Side-chain requirements for a nanobody against a Turicibacter cupin

A site built largely from β-strands poses a particular chemical problem: backbone groups, nonpolar side chains and charges of both signs lie close together, and a binder must cover the greasy parts without stranding the polar ones. The target here was such a surface on a cupin from Turicibacter, and the binder was a nanobody of 123 residues. All structures were computed, and every verdict on binding came from a prediction about the interface rather than a measurement.

The target sequence was: MSEQNQFYKLKSLNEAQRVIASNSKFRTVYFKFDVGRGLPKHSHNGYATIYVIKGEIGMSFSDGQSYELLTGDFLSFDARVEHDVLATLESEILVTISESLD

The starting nanobody was: QVQLVESGGGLAQAGGSLRLSCAASGRTSSIYYMAWFRQPPGKEREFVAAGGWDTGVTYYADSVKGRFTISRDNAKNTVYLQMNSLKPEDTAVYYCAAIVPSGGSGYFWKLYWGQGTQVTVSS

Folding the sequences together gives this model.
Amino acid sequence: MSEQNQFYKLKSLNEAQRVIASNSKFRTVYFKFDVGRGLPKHSHNGYATIYVIKGEIGMSFSDGQSYELLTGDFLSFDARVEHDVLATLESEILVTISESLD
Amino acid sequence: QVQLVESGGGLAQAGGSLRLSCAASGRTSSIYYMAWFRQPPGKEREFVAAGGWDTGVTYYADSVKGRFTISRDNAKNTVYLQMNSLKPEDTAVYYCAAIVPSGGSGYFWKLYWGQGTQVTVSS
Repeated sequence: MSEQNQFYKLKSLNEAQRVIASNSKFRTVYFKFDVGRGLPKHSHNGYATIYVIKGEIGMSFSDGQSYELLTGDFLSFDARVEHDVLATLESEILVTISESLD
Repeated sequence: QVQLVESGGGLAQAGGSLRLSCAASGRTSSIYYMAWFRQPPGKEREFVAAGGWDTGVTYYADSVKGRFTISRDNAKNTVYLQMNSLKPEDTAVYYCAAIVPSGGSGYFWKLYWGQGTQVTVSS
């Protein structure tokens, strides 16, 4: 049996977090954060993207880089560098994470 | 547990300055961000500024950029909000918050709140 397609109406989700795609190559997770919430410092042995559906987040990386991402902004990054996400407004984001490089 | 005590609020004239302080105690080594929020009369609490406890990264709401500065005194476990060029719109109760990674692996933020300090800016 091949992998089945998955369809989500993201506007209809009432969950703070939902894995919306998961396969042998990548995982995509929907997050909803109240202001002041987010994802504490972490890393993953792979590459990632983050897309801001709505709101505003700060991302800071252990190499000293930081970004303010607004509604509609997209960031592609090396997830091996430790990073965190802080919501500075109520926010909804999509995070796609590649398969582990090991 | 983290306990937070704000001070430095009060009455200011438009164009004036105030400096808020937030003294942290308890398990302060767990703090990752310190932040300031405010609740204007009749409105919901809104973000003002955040600073990384050890990283020095700062974030500011657009409405305060260039006027407010968050800073930390590492020796005193105290964070400050320097508020310059105050406007009547800055009138609010200002809350300090400590943002701490929590959960088994530290995979979500938990917030600890101070009691708040009133700032009133008259025209």

Residues were numbered sequentially along each chain, without an antibody numbering scheme. Each candidate carried one or more binder swaps and was compared with the parent, the best design up to that point.

At the start, the binder's CDR1 residues Tyr32 and Tyr33 hydrogen-bonded to target Asp84, and Tyr59 in CDR2 lay against target Gly58, Glu68 and Leu86. In CDR3, Trp109 covered the target from Arg37 to Pro40. From the framework, Phe37 and Phe47 met target Val35, and Lys65 formed a salt bridge with target Glu68.

With G106P in CDR3, the binder was predicted to bind more tightly. The glycine had grazed target Pro40, and the proline only brushed target Gln17, but its neighbours gained contacts: Tyr107 with target Pro40, and Phe108 with target Gln17 and Phe31. Proline restricts the backbone and may have held the loop in a shape that presented both rings. This candidate became the parent.

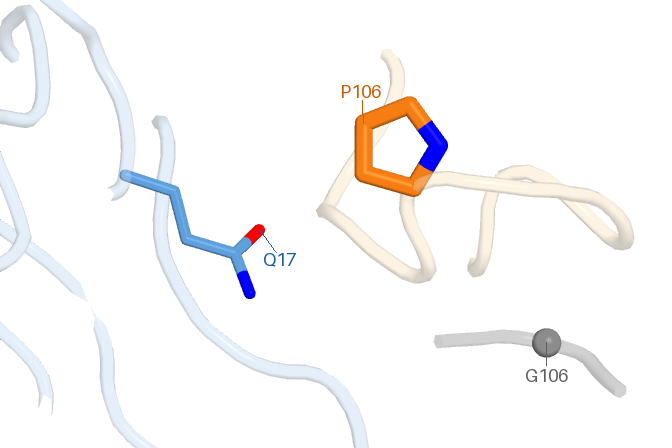
G106P near target Gln17, with the old binder laid onto the new pose; in the close-ups, old side chains are gray, new ones orange and target residues blue. The close-ups each come from a single predicted structure, whose polar contacts are dashed; the text goes by what most predictions agree on, which may be fewer bonds.

The model suggested that G56D in CDR2, with F108D and W109K in CDR3, left affinity far lower. Binder Gly56 had made no steady contact, whereas Phe108 had rested on target Gln17, Phe31, Phe33 and Leu39, and Trp109 had combined broad packing with hydrogen bonds to the target backbone. The candidate had no reliable pose, so the effect of losing two rings could not be separated from that of replacing a flexible glycine.

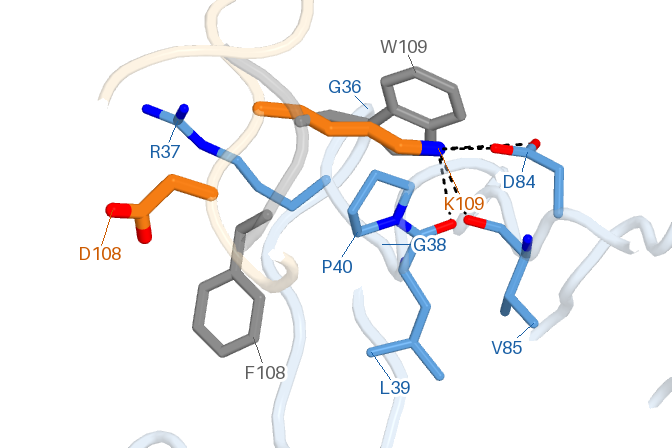
W109K and F108D, with target Gly36 to Pro40, Asp84 and Val85.

Y107V in CDR3 placed the candidate far below the parent in predicted binding. Valine still touched target Pro40, and binder Val57 picked up target Ser66, but binder Phe108 lost target Gln17, Phe31 and Phe33. The short, branched side chain apparently could not support the neighbouring ring as tyrosine had.

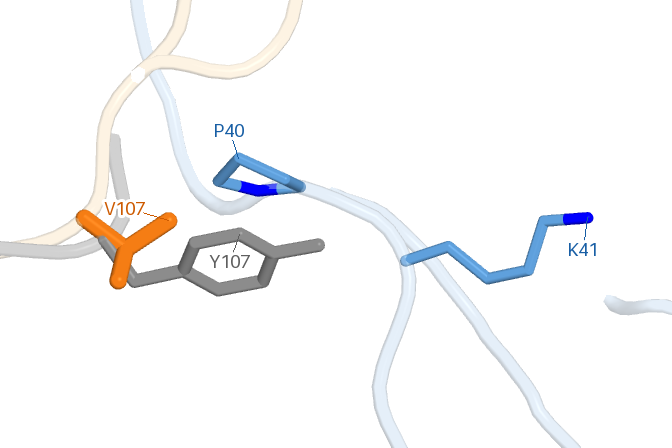
Y107V beside target Pro40 and Lys41.

The parent was next changed by Y32E in CDR1, with F108D and W109K, and the computed result was enhanced binding. Asp108 gave up most of the phenylalanine's packing but kept target Phe33 and formed a salt bridge with target Arg37. Lys109 retained backbone hydrogen bonds to target Arg37 and Gly38 and paired with target Asp84, suggesting that its long chain could stand in for some ring packing while delivering a complementary charge. Glu32 lost the tyrosine's hydrogen bond to target Asp84 and sat near that like charge, but bonded to the backbone of target Lys41. Binder Ile99 also gained target Leu86.

All three swaps were carried forward. The same CDR3 pair had fared badly alongside G56D, so the accompanying swap mattered, although it was unclear whether Asp56 had harmed or Glu32 had helped.

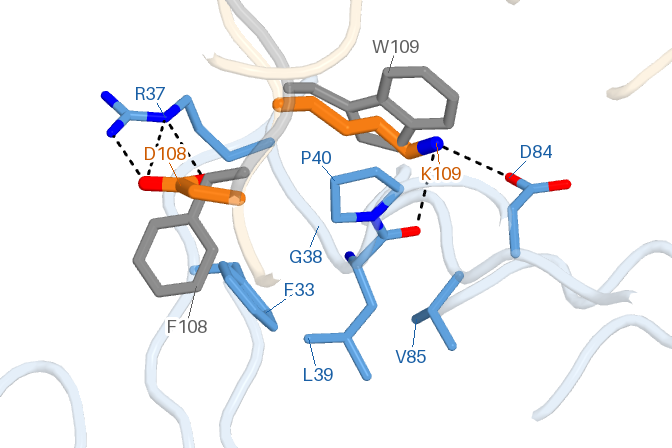
W109K and F108D, with target Phe33, Arg37 to Pro40, Asp84 and Val85.

There was reason to expect that E32A with K109I made binding much weaker. No dependable pose emerged. Alanine could not supply Glu32's side-chain hydrogen bonding, nor isoleucine the salt bridge to target Asp84, and either loss may have contributed.

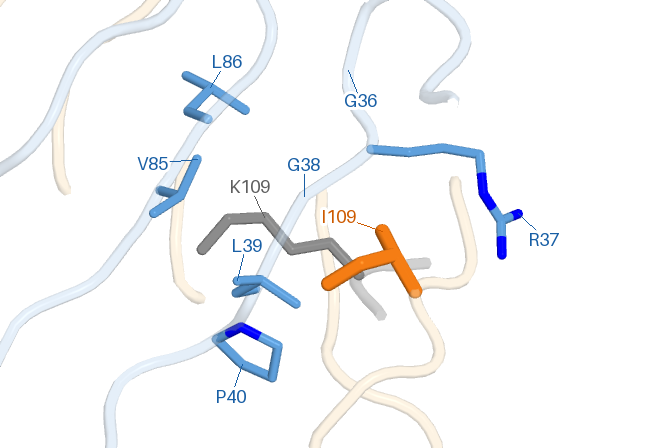
K109I, with target Gly36 to Pro40, Val85 and Leu86.

With Y107L and L111G, both in CDR3, the binder was predicted to bind far more loosely. In the parent, Tyr107 now lay against target His42, and Leu111 covered target Gly36 and Arg37. Glycine offered no side chain for that cover and probably loosened the loop, but without a trustworthy pose the two swaps could not be disentangled.

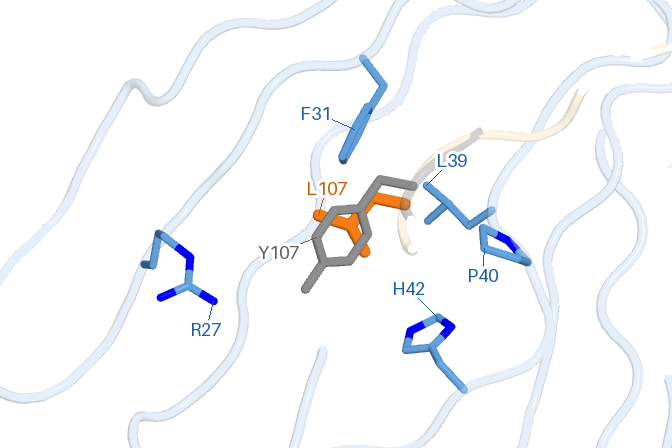
Y107L, with target Arg27, Phe31, Leu39, Pro40 and His42.

According to the model, Y59S, D108M and K109N together left affinity much lower. They removed the CDR2 ring that packed on target Leu86 and hydrogen-bonded to target Ser60 and the Met59 backbone, along with the charges behind both CDR3 salt bridges. The model could not place this binder with confidence.

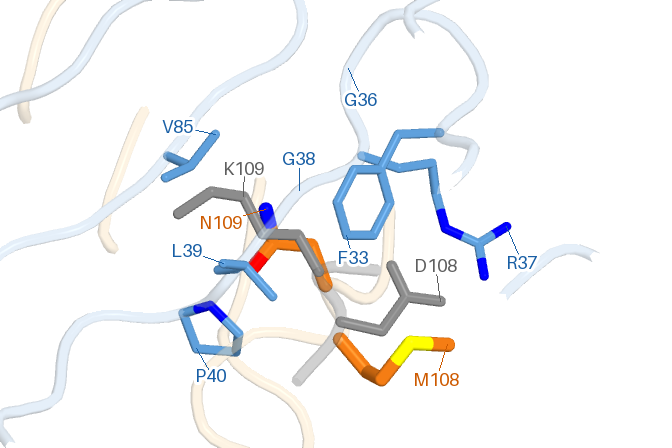
K109N and D108M laid onto the earlier pose, with target Phe33, Gly36 to Pro40 and Val85.

Y59N alone put predicted binding far below that of the parent, again without a settled pose. Asparagine can form hydrogen bonds, but it probably lacked the reach and flat surface that let tyrosine lie across target Gly58, Glu68 and Leu86 while bonding to target Met59 and Ser60.

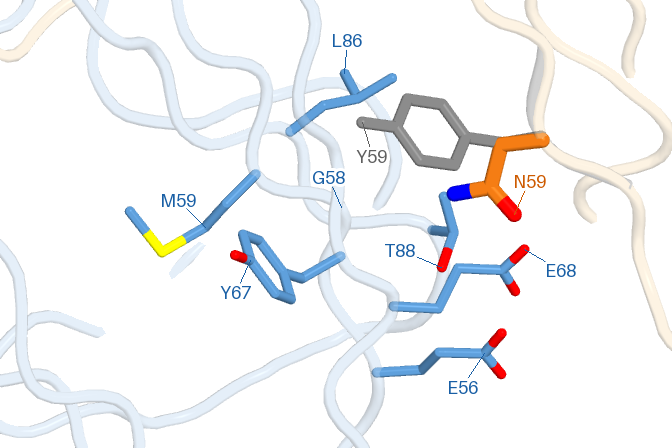
Y59N laid onto the earlier pose, with target Glu56, Gly58, Met59, Tyr67, Glu68, Leu86 and Thr88.

CDR3 was then changed by I99N, P106V and Y107W, and the computed consequence was severe impairment. These swaps put a polar group where Ile99 had met target Leu86, released the proline's constraint and enlarged the ring beside target His42. Any of them might have explained the absence of a clear pose.

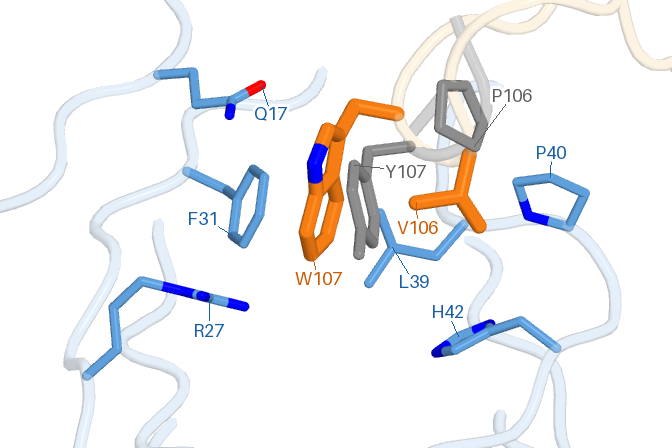
Y107W and P106V, with target Gln17, Arg27, Phe31, Leu39, Pro40 and His42.

E32D, D108E and K109L were together expected to make binding weaker. The shorter Asp32 lost its contacts with target Pro40 and Lys41 yet stayed near the like charge of target Asp84. The longer Glu108 only grazed target Arg37, without a salt bridge. Leu109 kept the backbone hydrogen bonds to target Arg37 and Gly38 but could not pair with target Asp84, and binder Tyr59 lost its bond to target Ser60. Keeping the acidic charges seemed insufficient to preserve their contacts.

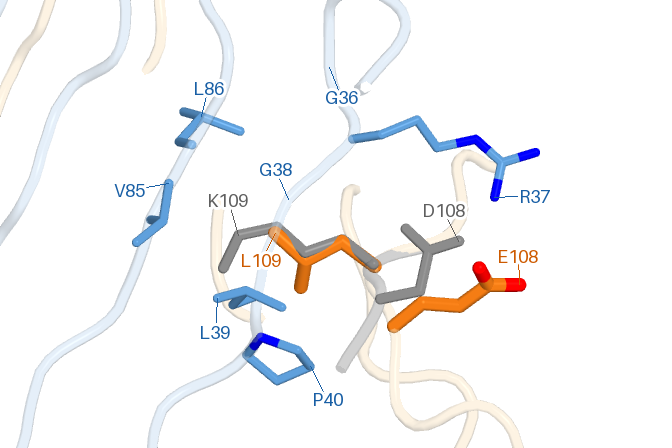
K109L and D108E, with target Gly36 to Pro40, Val85 and Leu86.

With E32H, S105N and K110L, the binder was predicted to bind much less tightly, and its position was uncertain. Only Glu32 had been in steady contact, at target Pro40 and Lys41, which made it a natural suspect, although the two CDR3 swaps could have acted through loop shape.

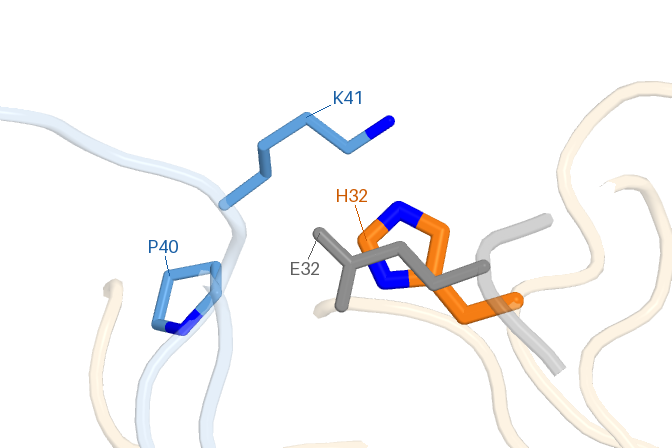
E32H beside target Pro40 and Lys41.

The model suggested that S105T left affinity about where it was. Neither side chain at this CDR3 position had lasting contact with the target, so the extra methyl group presumably had little to affect. The parent was retained.

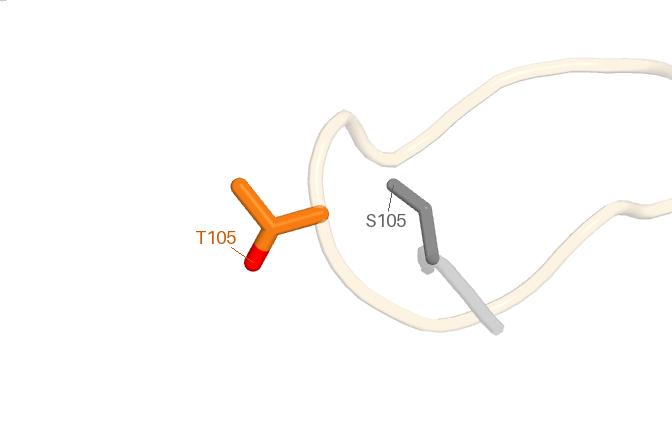
S105T, with the old binder laid onto the new pose and no target residue close enough to be drawn.

A50I in CDR2, with P106W, placed the candidate far below the parent in predicted binding. Both larger side chains found contacts, Ile50 packing on target Leu86, which alanine had only brushed, and Trp106 on target His42. However, binder Phe47 lost target Thr88, and binder Tyr59 lost both of its hydrogen bonds. The added bulk may have displaced a better-fitting part of the interface.

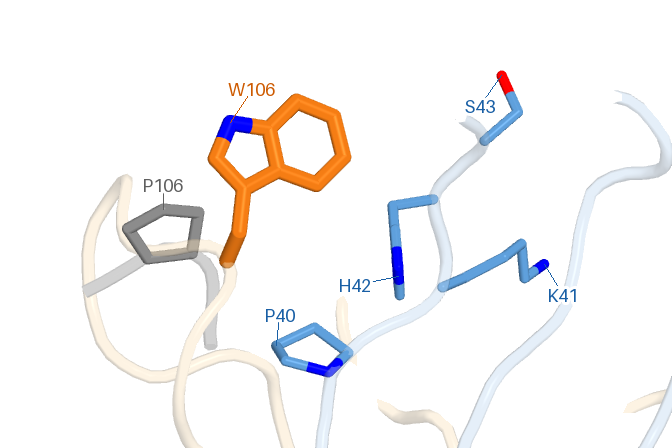
P106W, with target Pro40, Lys41, His42 and Ser43.

The binder was changed by E32R, I99L and L111M, and a large impairment of binding was predicted. Arginine reversed the charge near target Lys41, while the other swaps reshaped the nonpolar contacts with target Leu86, Gly36 and Arg37. No credible pose was available to show which mattered.

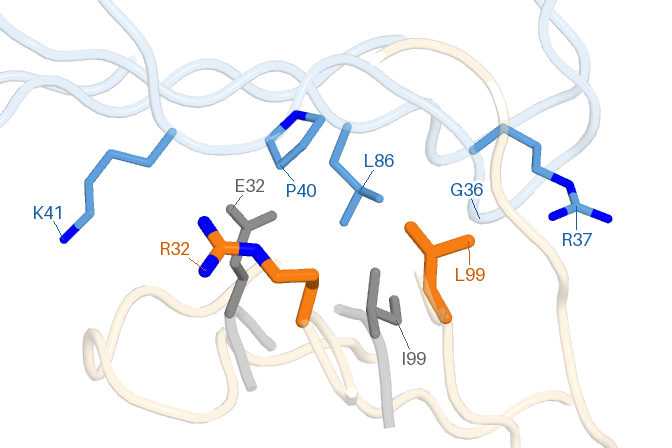
E32R and I99L, with target Gly36, Arg37, Pro40, Lys41 and Leu86.

There was reason to expect that Y59H with L111V made binding far weaker. Histidine kept a ring but had less reach toward target Met59 and Ser60, and valine offered less cover for target Gly36 and Arg37. The unresolved pose echoed Y59N, although valine may have contributed.

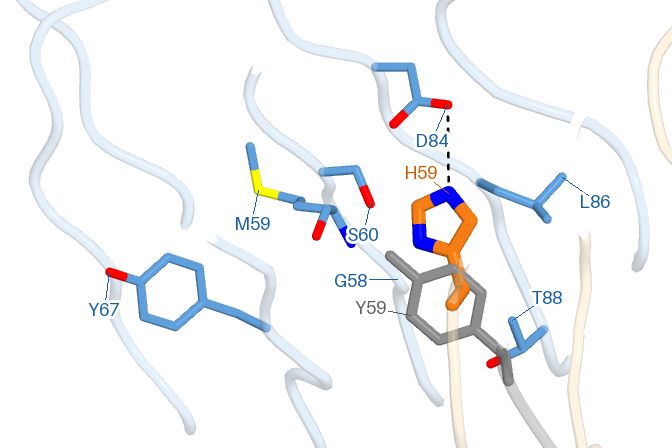
Y59H, with target Gly58, Met59, Ser60, Tyr67, Asp84, Leu86 and Thr88.

With E32K, Y59D and P106L, the binder was predicted to bind far more loosely, with no well-defined pose. Besides removing the tyrosine ring and the proline, these swaps would have set a positive charge near target Lys41 and a negative one near target Glu68, both plausibly unfavorable.

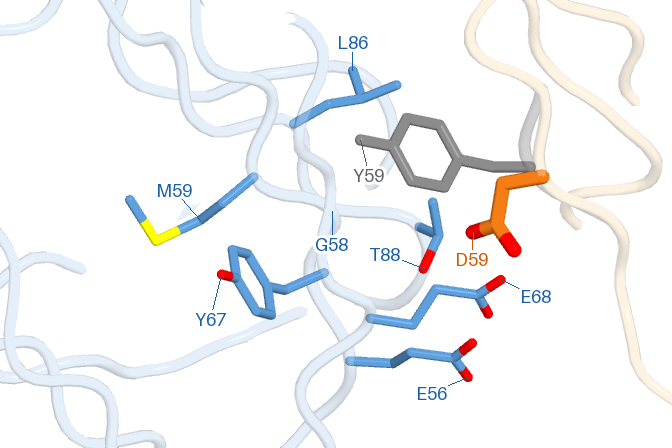
Y59D laid onto the earlier pose, with target Glu56, Gly58, Met59, Tyr67, Glu68, Leu86 and Thr88.

The model suggested that Y107L, D108W and K109L left affinity lower than before. Position 107 shifted from target His42 to Pro40, and Trp108 packed on target Ala16 and Phe33 and hydrogen-bonded to target Gln17. Leu109 again kept its backbone bonds, but both CDR3 salt bridges disappeared, as did the bond from binder Tyr59 to target Ser60. The new packing apparently repaid only part of those losses.

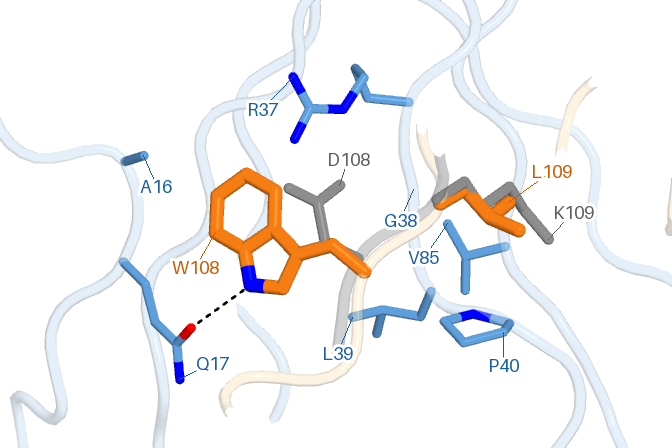
K109L and D108W, with target Ala16, Gln17, Arg37 to Pro40 and Val85.

S102D with S105N, both in CDR3, placed the candidate above the parent in predicted binding. Neither serine had made steady contact; Asp102 made none either, and Asn105 merely brushed target Gln17. Elsewhere, binder Tyr107 gained target Gln17 and Phe31, and binder Ile99 gained target Gly36. The benefit was probably indirect, through loop shape, and could not be assigned to either swap. Both were kept.

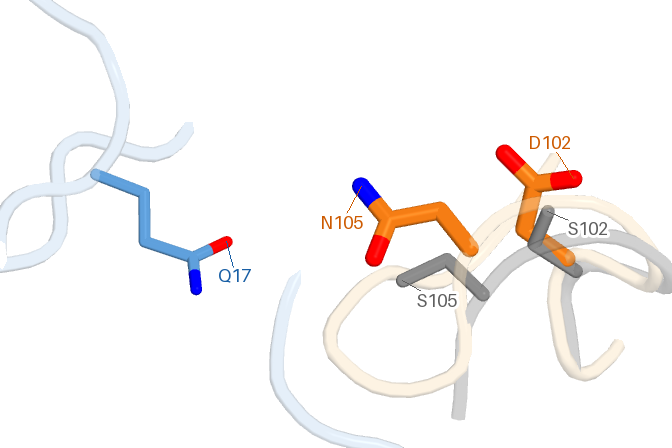
S105N and S102D, with target Gln17.

This candidate was the best overall, carrying Y32E, S102D, S105N, G106P, F108D and W109K. Its interface was modelled with confidence, and its predicted binding was far better than that of the starting nanobody.

Its sequence was: QVQLVESGGGLAQAGGSLRLSCAASGRTSSIEYMAWFRQPPGKEREFVAAGGWDTGVTYYADSVKGRFTISRDNAKNTVYLQMNSLKPEDTAVYYCAAIVPDGGNPYDKKLYWGQGTQVTVSS

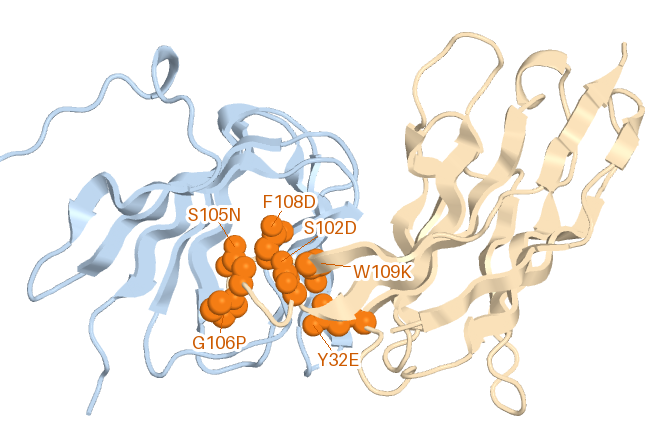
The final complex, with the target pale blue, the binder pale orange and the side chains that differ from the start as orange spheres.

The predictions favored a binder with tyrosine at position 59, combining packing on target Leu86 with hydrogen bonds to target Met59 and Ser60, and a CDR3 bonded to the target backbone around Gly38. They favored Asp108 opposite target Arg37, Lys109 opposite target Asp84 and Glu32 beside target Lys41, though only as a set. Proline at 106 and tyrosine at 107 appeared to organize the loop, possibly helped by Asp102 and Asn105, while Ile99 and Leu111 supplied nonpolar cover. The binder's Tyr33, Phe37, Phe47 and Lys65 kept their contacts but were never varied. The clearest swaps to avoid, each tested alone, were asparagine at 59 and valine at 107. On the less certain evidence of combined swaps, the predictions also disfavored giving up the CDR3 salt bridges, replacing Glu32, shrinking Leu111 and adding bulk at 50 and 106.